Scientist: How does a nanobody grip a site made mostly of beta strands, where greasy side chains, charges and backbone groups lie side by side? The target is a DUF971 domain-containing protein from the Terrabacteria group.

Target sequence: MKGSSRPVAFDARDRTTAVDLRRVGDKALEVDWKDGSTSVIGLWLIRVSCGCAVCCNELTGEPLLDPDTVPLDIRANRIAPVGNYAITFEWSDGHDTGIYPWELIRELAD

Starting nanobody: QVQLQESGGGLVQAGGSLRLSCAASGSISNAWAIGWYRQAPGKEREFVAGINVFGRTYYADSVKGRFTISRDNAKNTVYLQMNSLKPEDTAVYYCAVEGPWSFSGGYYEESDMDYWGQGTQVTVSS

Structure prediction before any mutation:
Amino acid sequence: MKGSSRPVAFDARDRTTAVDLRRVGDKALEVDWKDGSTSVIGLWLIRVSCGCAVCCNELTGEPLLDPDTVPLDIRANRIAPVGNYAITFEWSDGHDTGIYPWELIRELAD
Amino acid sequence: QVQLQESGGGLVQAGGSLRLSCAASGSISNAWAIGWYRQAPGKEREFVAGINVFGRTYYADSVKGRFTISRDNAKNTVYLQMNSLKPEDTAVYYCAVEGPWSFSGGYYEESDMDYWGQGTQVTVSS
């Protein structure tokens, strides 16, 4: 894979538009973005950032999940797209109710 | 389970064009990858073209510039437009789909594909 330095017109949505996804070992993901950049994000960080109703107070936004309860070696047993705007996981801890928008994934990678 | 049915194969003269269709019995909008493979007599099946869930397309070097993959999620159909056909394009063409649970981080490895069509014959005469 070769990098490119071609100029492109700026579109803020390109920064959070995924165009490719790969596993990196069993603990991380790599995402290619439409803006030409690439992110690597650990699965543990994605898992502890779950925004579902079990993991987060929907009214206040306060996290309900204690990150210390999530194993550092958490695995993604299944990864599935949700339309073209998000991904979802079946985690090795049994959790499967999270939807992770690409905007969140990019924010975590920065 | 997704069932796949190819159509549009046939006999065509060198330099001609064909469009293959692959109709799916269920939704393919969440498939990680959809691809076309081909197998000529006496040869191993080889990758031809693919499109991922994000819409990025991939082509074998031997078909770049001549073949175009596309999909219509509303019709659950994938297409392969084949232009400038050559006798070496003669093969049985198969469509294949990688479902969500099979995402292994590989791209278009034959073993990563979950569902396969029955194939359609393309014959290019000189």

Colleague: It has to cover the nonpolar parts while finding partners for the polar groups it buries. All the structures and outcomes here are computed, and none comes from an experiment. Numbering runs sequentially along each chain, without an antibody scheme.

At the start, the binder's Trp32 in CDR1 lies against target Leu21 and Ile79 to Pro81. In CDR2, Phe54 covers target Ala18 to Leu21 and Trp102, while Asn52, Arg56 and Tyr58 surround target Asp20. CDR3 reaches target Leu21 to Arg23 and Arg78 to Ala80.

Scientist: Each round alters the best design so far. What do F103D and S104P do in CDR3?

Colleague: They are predicted to diminish binding. Phe103 rests on target Leu21, Arg22, Arg23 and Ile79. Asp103 keeps only Arg23, trading a backbone hydrogen bond for a salt bridge. Pro104 reaches Leu21 and Ile79, where serine only grazed Arg23, but that apparently doesn't compensate.

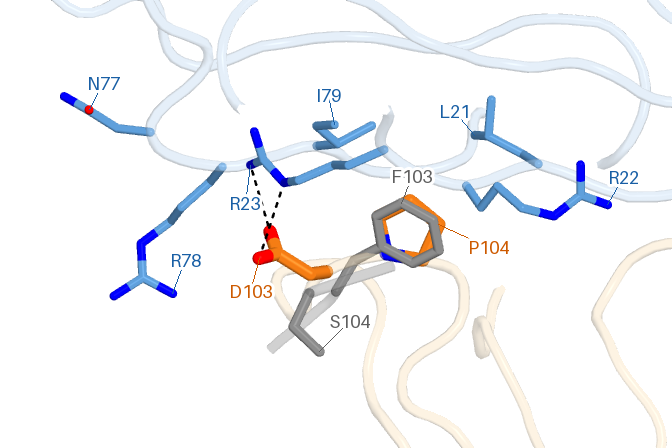
F103D and S104P near target Leu21, Arg23 and Ile79, with old side chains gray, new ones orange and target residues blue. The close-ups each come from a single predicted structure, whose polar contacts are dashed; a bond that most other predictions lack is treated as absent in the text.

Scientist: What about P100Y and S104G, in the same loop?

Colleague: Expect a much weaker binder. Tyr100 keeps proline's contact with target Ala80 and hydrogen-bonds to Arg78, and Gly104 bonds through its backbone to Arg23. However, the binder's Trp101 leaves Arg78, and its Asn52 loses a bond to target Val19. Replacing a rigid proline and adding a flexible glycine may rearrange the loop.

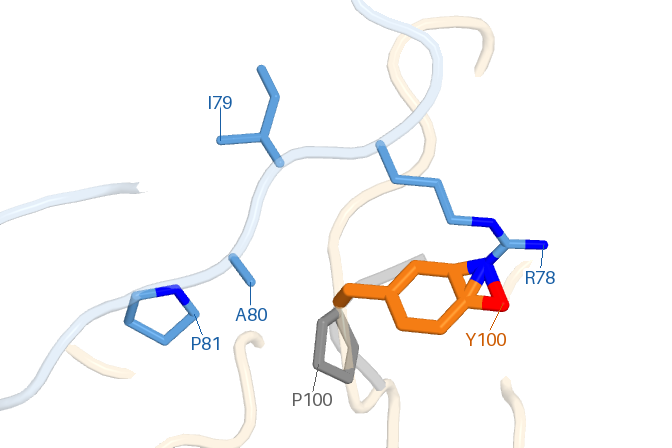
P100Y beside target Arg78 and Ala80.

Scientist: And two arginines, F103R and S104R?

Colleague: That pair is predicted to be helpful, and it carries forward. Arg103 gives up some of phenylalanine's nonpolar contact but forms a salt bridge with target Asp20 and hydrogen-bonds to the backbones of Leu21 and Ile79. The binder's Arg104, Gly105 and Tyr107 all gain hydrogen bonds with target Arg23. This polar network plausibly outweighs the loss of the binder's Arg56 bridge to Asp20.

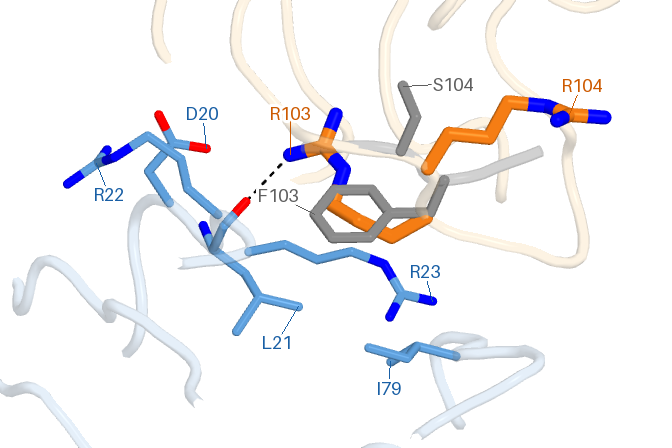
F103R and S104R with target Asp20, Leu21, Arg23 and Ile79.

Scientist: How do F54V and Y58F fare in CDR2?

Colleague: They are computed to be highly unfavorable, and the binder has no reliable placement. Phe54 now covers target Ala18, Val19, Asp20 and Trp102, probably too much for valine to span. Phenylalanine at 58 also lacks the hydroxyl that bonds to Asp20.

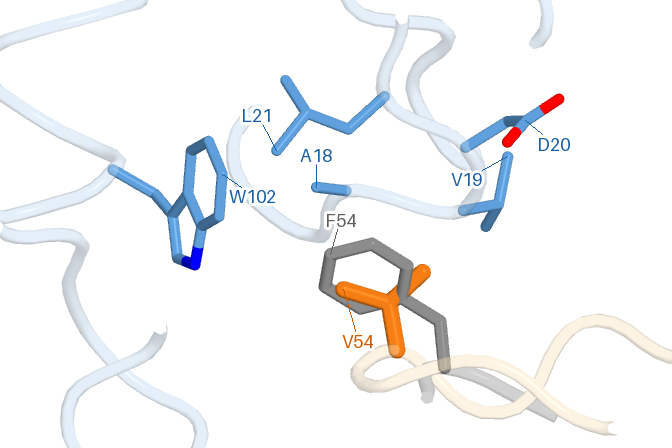
F54V near target Ala18, Val19, Asp20 and Trp102.

Scientist: Suppose F54V comes with S102V in CDR3 instead?

Colleague: This is also expected to hurt badly, leaving the docking uncertain. The shared loss of Phe54 is suspicious, although branched valine might also disturb the spot where the binder's Ser102 meets target Arg78.

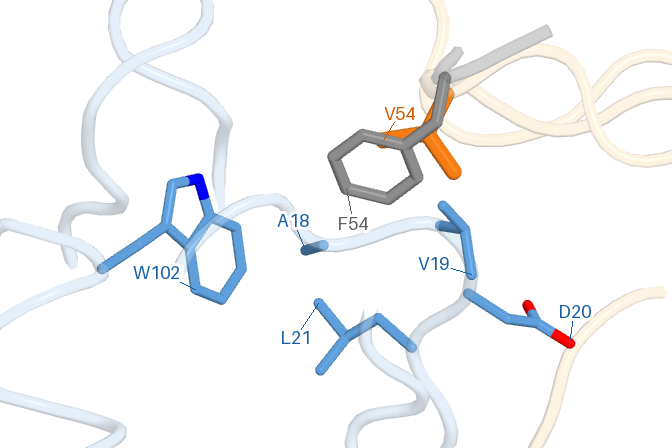
F54V facing target Ala18 to Leu21 and Trp102.

Scientist: What happens with W32Y in CDR1 and G105P in CDR3?

Colleague: The prediction is that they greatly diminish binding. Trp32 spans target Leu21, Ile79, Ala80, Pro81 and Ile87 and hydrogen-bonds to the Ile79 backbone. Tyr32 bonds to Asp20 and Leu21 instead, abandoning most of that nonpolar patch, while the binder's Arg103 loses those same partners. Pro105 touches target Arg23 but lacks glycine's backbone bond to it.

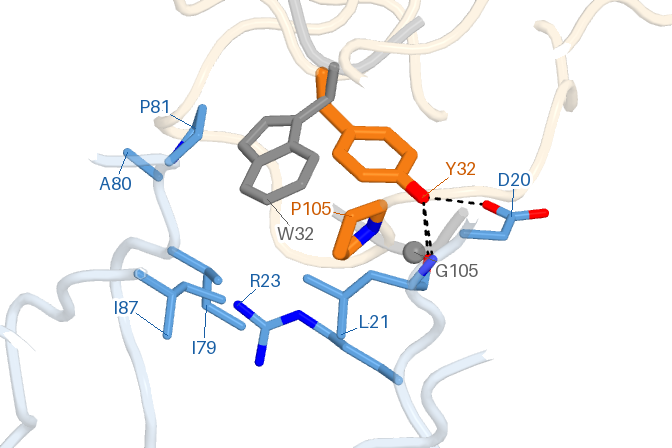
W32Y and G105P among target Asp20, Leu21, Arg23 and Ile79.

Scientist: How about R56I in CDR2 with Y107A in CDR3?

Colleague: Together they are predicted to be very harmful. Ile56 still touches target Val19 but cannot keep arginine's salt bridge to Asp32. Ala107 loses tyrosine's contacts with target Arg22 and Arg23. The binder's Asn52 and Tyr58 also release Asp20, so the damage seems to spread.

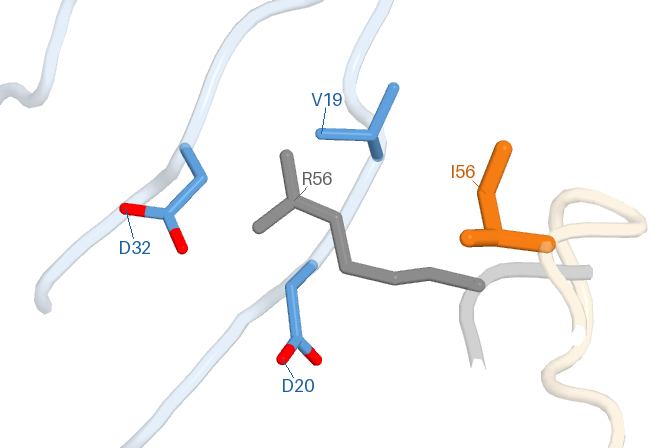
R56I beside target Val19, Asp20 and Asp32.

Scientist: W32F and W101Y keep both positions aromatic. What follows?

Colleague: A far weaker binder is expected, with no dependable arrangement on the target. Phe32 lacks the ring NH that tryptophan can offer the target's Ile79 backbone, and Tyr101 puts a smaller ring where Trp101 meets target Arg78. Aromaticity alone seems insufficient for at least one position.

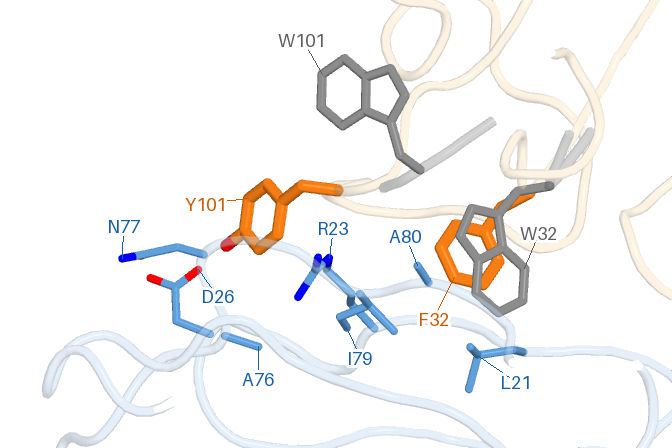
W32F and W101Y with target Leu21, Arg23, Ile79 and Ala80.

Scientist: And F54I with G105S?

Colleague: They are expected to hurt severely, and the modelled complex is too uncertain to read. Isoleucine is greasy but has no flat face for the patch by target Trp102. Serine may also restrict the backbone where Gly105 bonds to target Arg23.

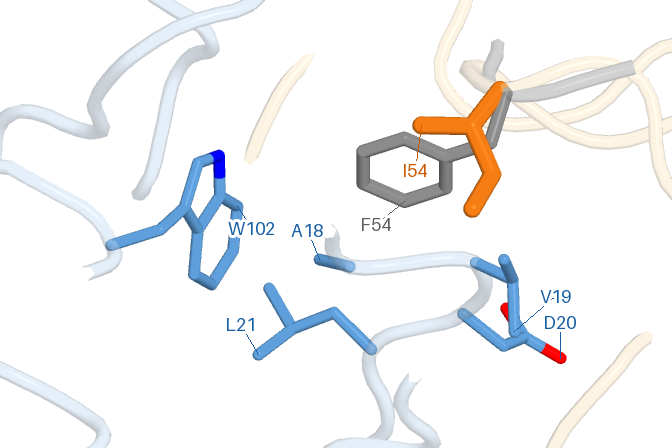
F54I laid onto the earlier design's pose, near target Val19 and Trp102.

Scientist: What do G105P and Y107T do in CDR3?

Colleague: They are predicted to boost binding, and both join the two arginines in the best design so far. Pro105 trades glycine's bond to target Arg23 for nonpolar contact with Leu21 and Ile79. Thr107 makes no lasting contact, unlike tyrosine. The binder's Trp101 gains target Phe89, and Arg56 takes Asp20 back from Arg103, though it now sits near the like-charged target Arg22. Better nonpolar burial may explain the gain. Proline sat differently alongside W32Y, so its context seems to matter.

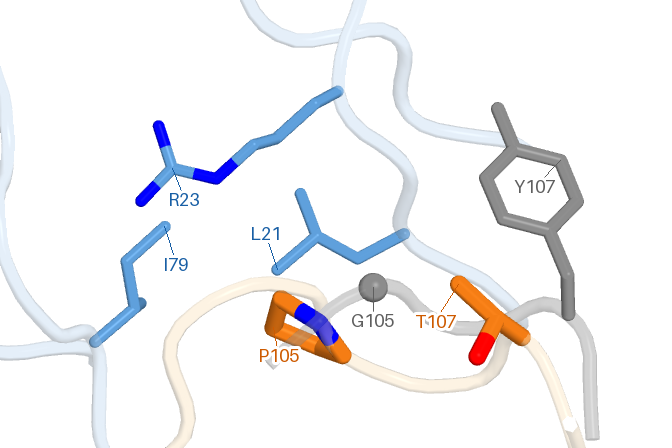
G105P and Y107T near target Leu21, Arg23 and Ile79, with the old binder laid onto the new pose.

Scientist: What if R104S and P105G restore the starting residues there?

Colleague: That is computed to be unfavorable. Position 104 only brushes target Arg23 either way, but Gly105 keeps little of proline's contact with Leu21 and Ile79. The binder's Trp32 also loses target Ile87 and its bond to Ile79, suggesting that proline helps seat its neighbors.

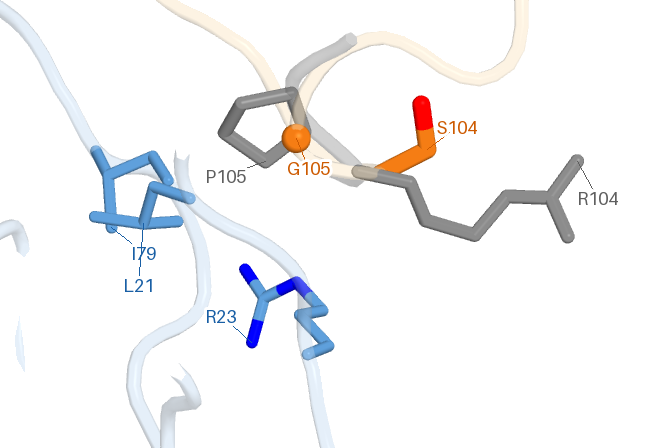
R104S and P105G beside target Leu21, Arg23 and Ile79.

Scientist: What comes of Y58H in CDR2 and S102L in CDR3?

Colleague: They are predicted to diminish binding sharply. The shorter His58 loses tyrosine's hydrogen bond to target Asp20. Leu102 keeps the backbone bond that serine now makes with target Ile79, but its bulk may shift the loop, since the binder's Trp101 leaves Phe89 and Pro105 leaves Ile79.

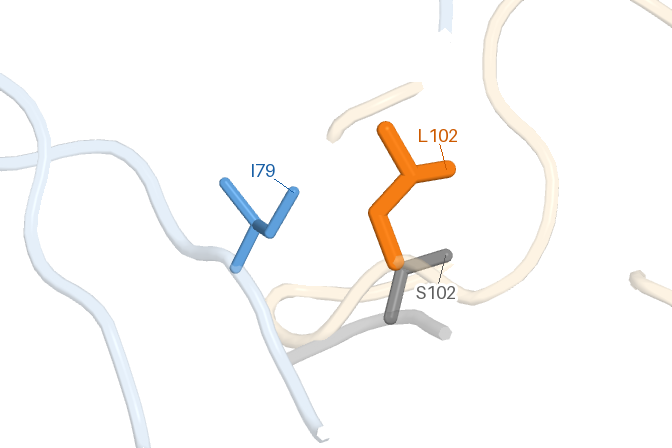
S102L next to target Ile79.

Scientist: And N52H in CDR2 with P105G?

Colleague: The result is expected to be a much weaker binder. Asn52 hydrogen-bonds to target Asp20 and the Val19 backbone, whereas histidine holds neither, perhaps because its ring fits poorly. Gly105 again has only faint contact with target Ile79.

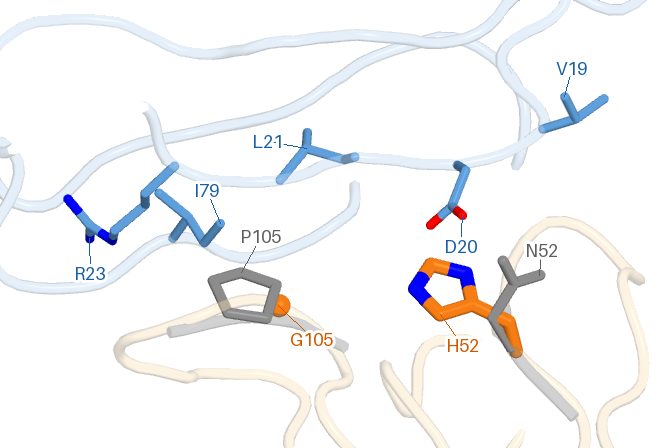
N52H and P105G with target Val19, Asp20, Leu21 and Ile79.

Scientist: How do N30I in CDR1 and W101T fare?

Colleague: They are predicted to be very harmful, and no trustworthy binding position emerges. Asn30 only skims target Pro81 and Gly83, while Trp101 now stretches across Arg78 to Ala80 and Thr88 to Glu90. Losing that broad ring is the likelier cause.

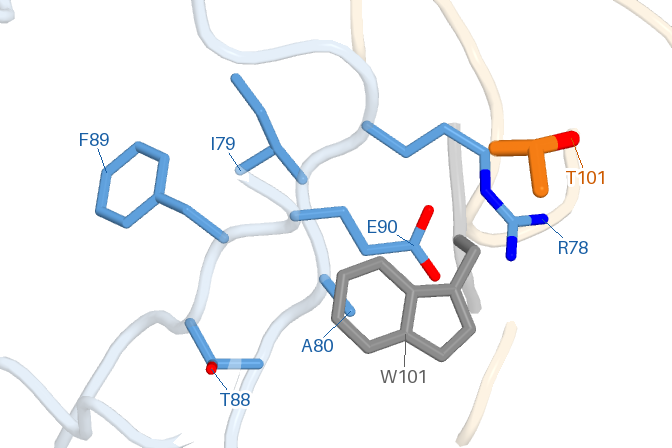
W101T laid onto the earlier design's pose, by target Arg78 to Ala80 and Thr88 to Glu90.

Scientist: What about F54L and S102R?

Colleague: The pair is computed to be strongly unfavorable, with the docking unresolved. Leucine may not reproduce the ring's fit against target Val19 and Trp102. Arginine also adds bulk and charge where the binder's Ser102 pairs with the target's Ile79 backbone.

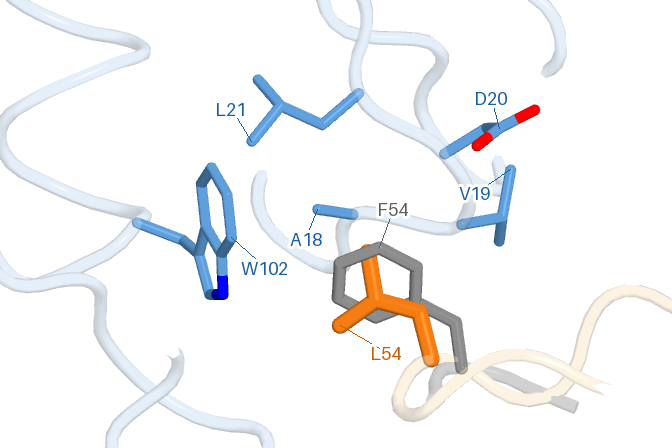
F54L near target Ala18, Val19 and Trp102.

Scientist: And W101V with S102N?

Colleague: These are expected to hurt a great deal. Of tryptophan's wide footprint, Val101 retains only target Arg78. Asn102 loses the backbone bond to target Ile79, and the binder's Pro105 slips off that residue too. The large ring probably anchors this stretch of loop.

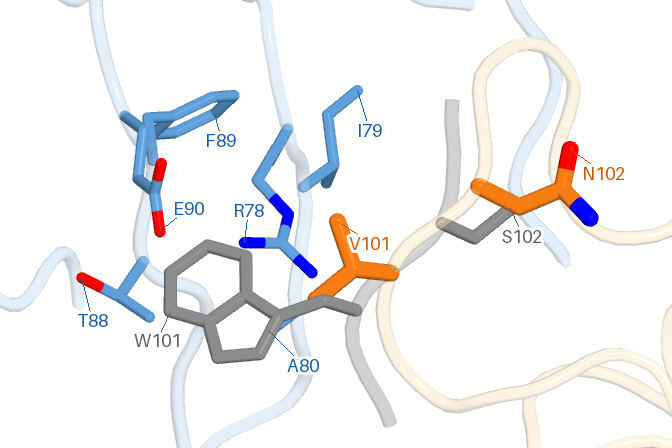
W101V and S102N facing target Arg78, Ile79 and Phe89.

Scientist: What do N52L and R56Y do in CDR2?

Colleague: Binding is predicted to diminish greatly. Leu52 cannot make asparagine's side-chain hydrogen bonds. Tyr56 stays against target Val19 but forfeits the salt bridges to Asp20 and Asp32, and the binder's Tyr58 lets go of Asp20 as well. Removing the repulsion from target Arg22 seems poor repayment.

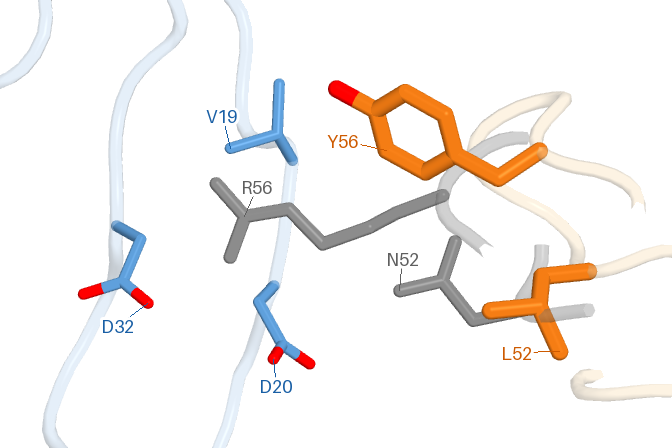
N52L and R56Y with target Val19, Asp20 and Asp32.

Scientist: How about F54R with R103G?

Colleague: They make what is expected to be a far weaker binder, with no credible placement. Arginine brings charge to the largely nonpolar patch under Phe54, despite target Asp20 nearby. Glycine could keep Arg103's backbone bond to target Arg23 but might loosen the loop.

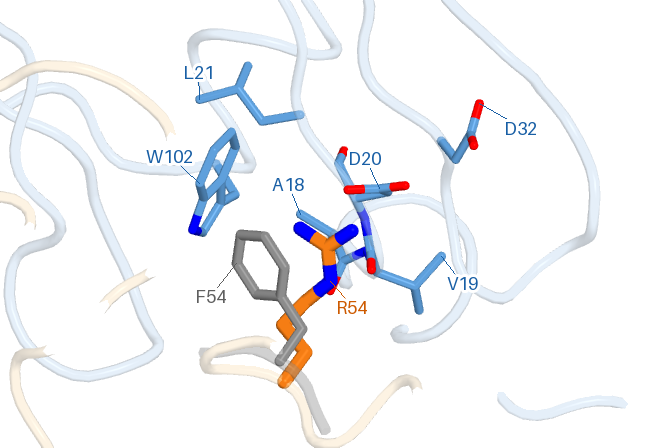
F54R laid onto the earlier design's pose, near target Val19, Asp20 and Trp102.

Scientist: And R103Q with R104H?

Colleague: Those changes are predicted to be harmless, with no clear gain, so the arginines stay. Gln103 keeps the backbone bond to target Arg23, and His104 touches it as lightly as arginine does. Neither positive charge seems necessary in this arrangement.

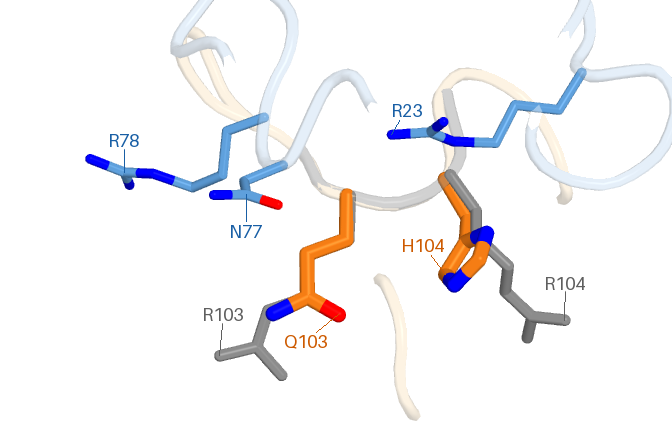
R103Q and R104H near target Arg23, Asn77 and Arg78.

Scientist: Which design is best overall?

Colleague: The one carrying F103R, S104R, G105P and Y107T. It is expected to be a much stronger binder than the start, and its interface is modelled with confidence.

Final nanobody: QVQLQESGGGLVQAGGSLRLSCAASGSISNAWAIGWYRQAPGKEREFVAGINVFGRTYYADSVKGRFTISRDNAKNTVYLQMNSLKPEDTAVYYCAVEGPWSRRPGTYEESDMDYWGQGTQVTVSS

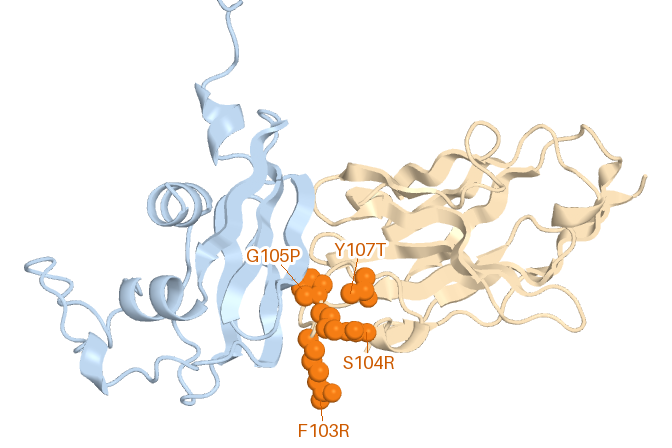
The whole final complex, with the target pale blue, the binder pale orange and side chains that differ from the start as orange spheres.

Scientist: So what does this target want from a binder?

Colleague: Every change came paired, so individual roles are inferred. The predictions favor broad aromatic side chains: Trp32 over target Leu21 and Ile79 to Pro81, Phe54 by target Val19 and Trp102, and Trp101 across the strands bearing target Arg78 and Phe89. They favor hydrogen-bond donors and positive charge around target Asp20 and Asp32, supplied by the binder's Asn52, Tyr58 and Arg56. In CDR3, they favor a small serine at 102, backbone bonds to target Ile79 and Arg23, and Pro105 against target Leu21 and Ile79, alongside Thr107. Positions 103 and 104 accept other polar residues in that setting. The predictions disfavor shrinking the aromatic anchors, adding bulk at 102, or stripping the target's aspartates of their polar partners.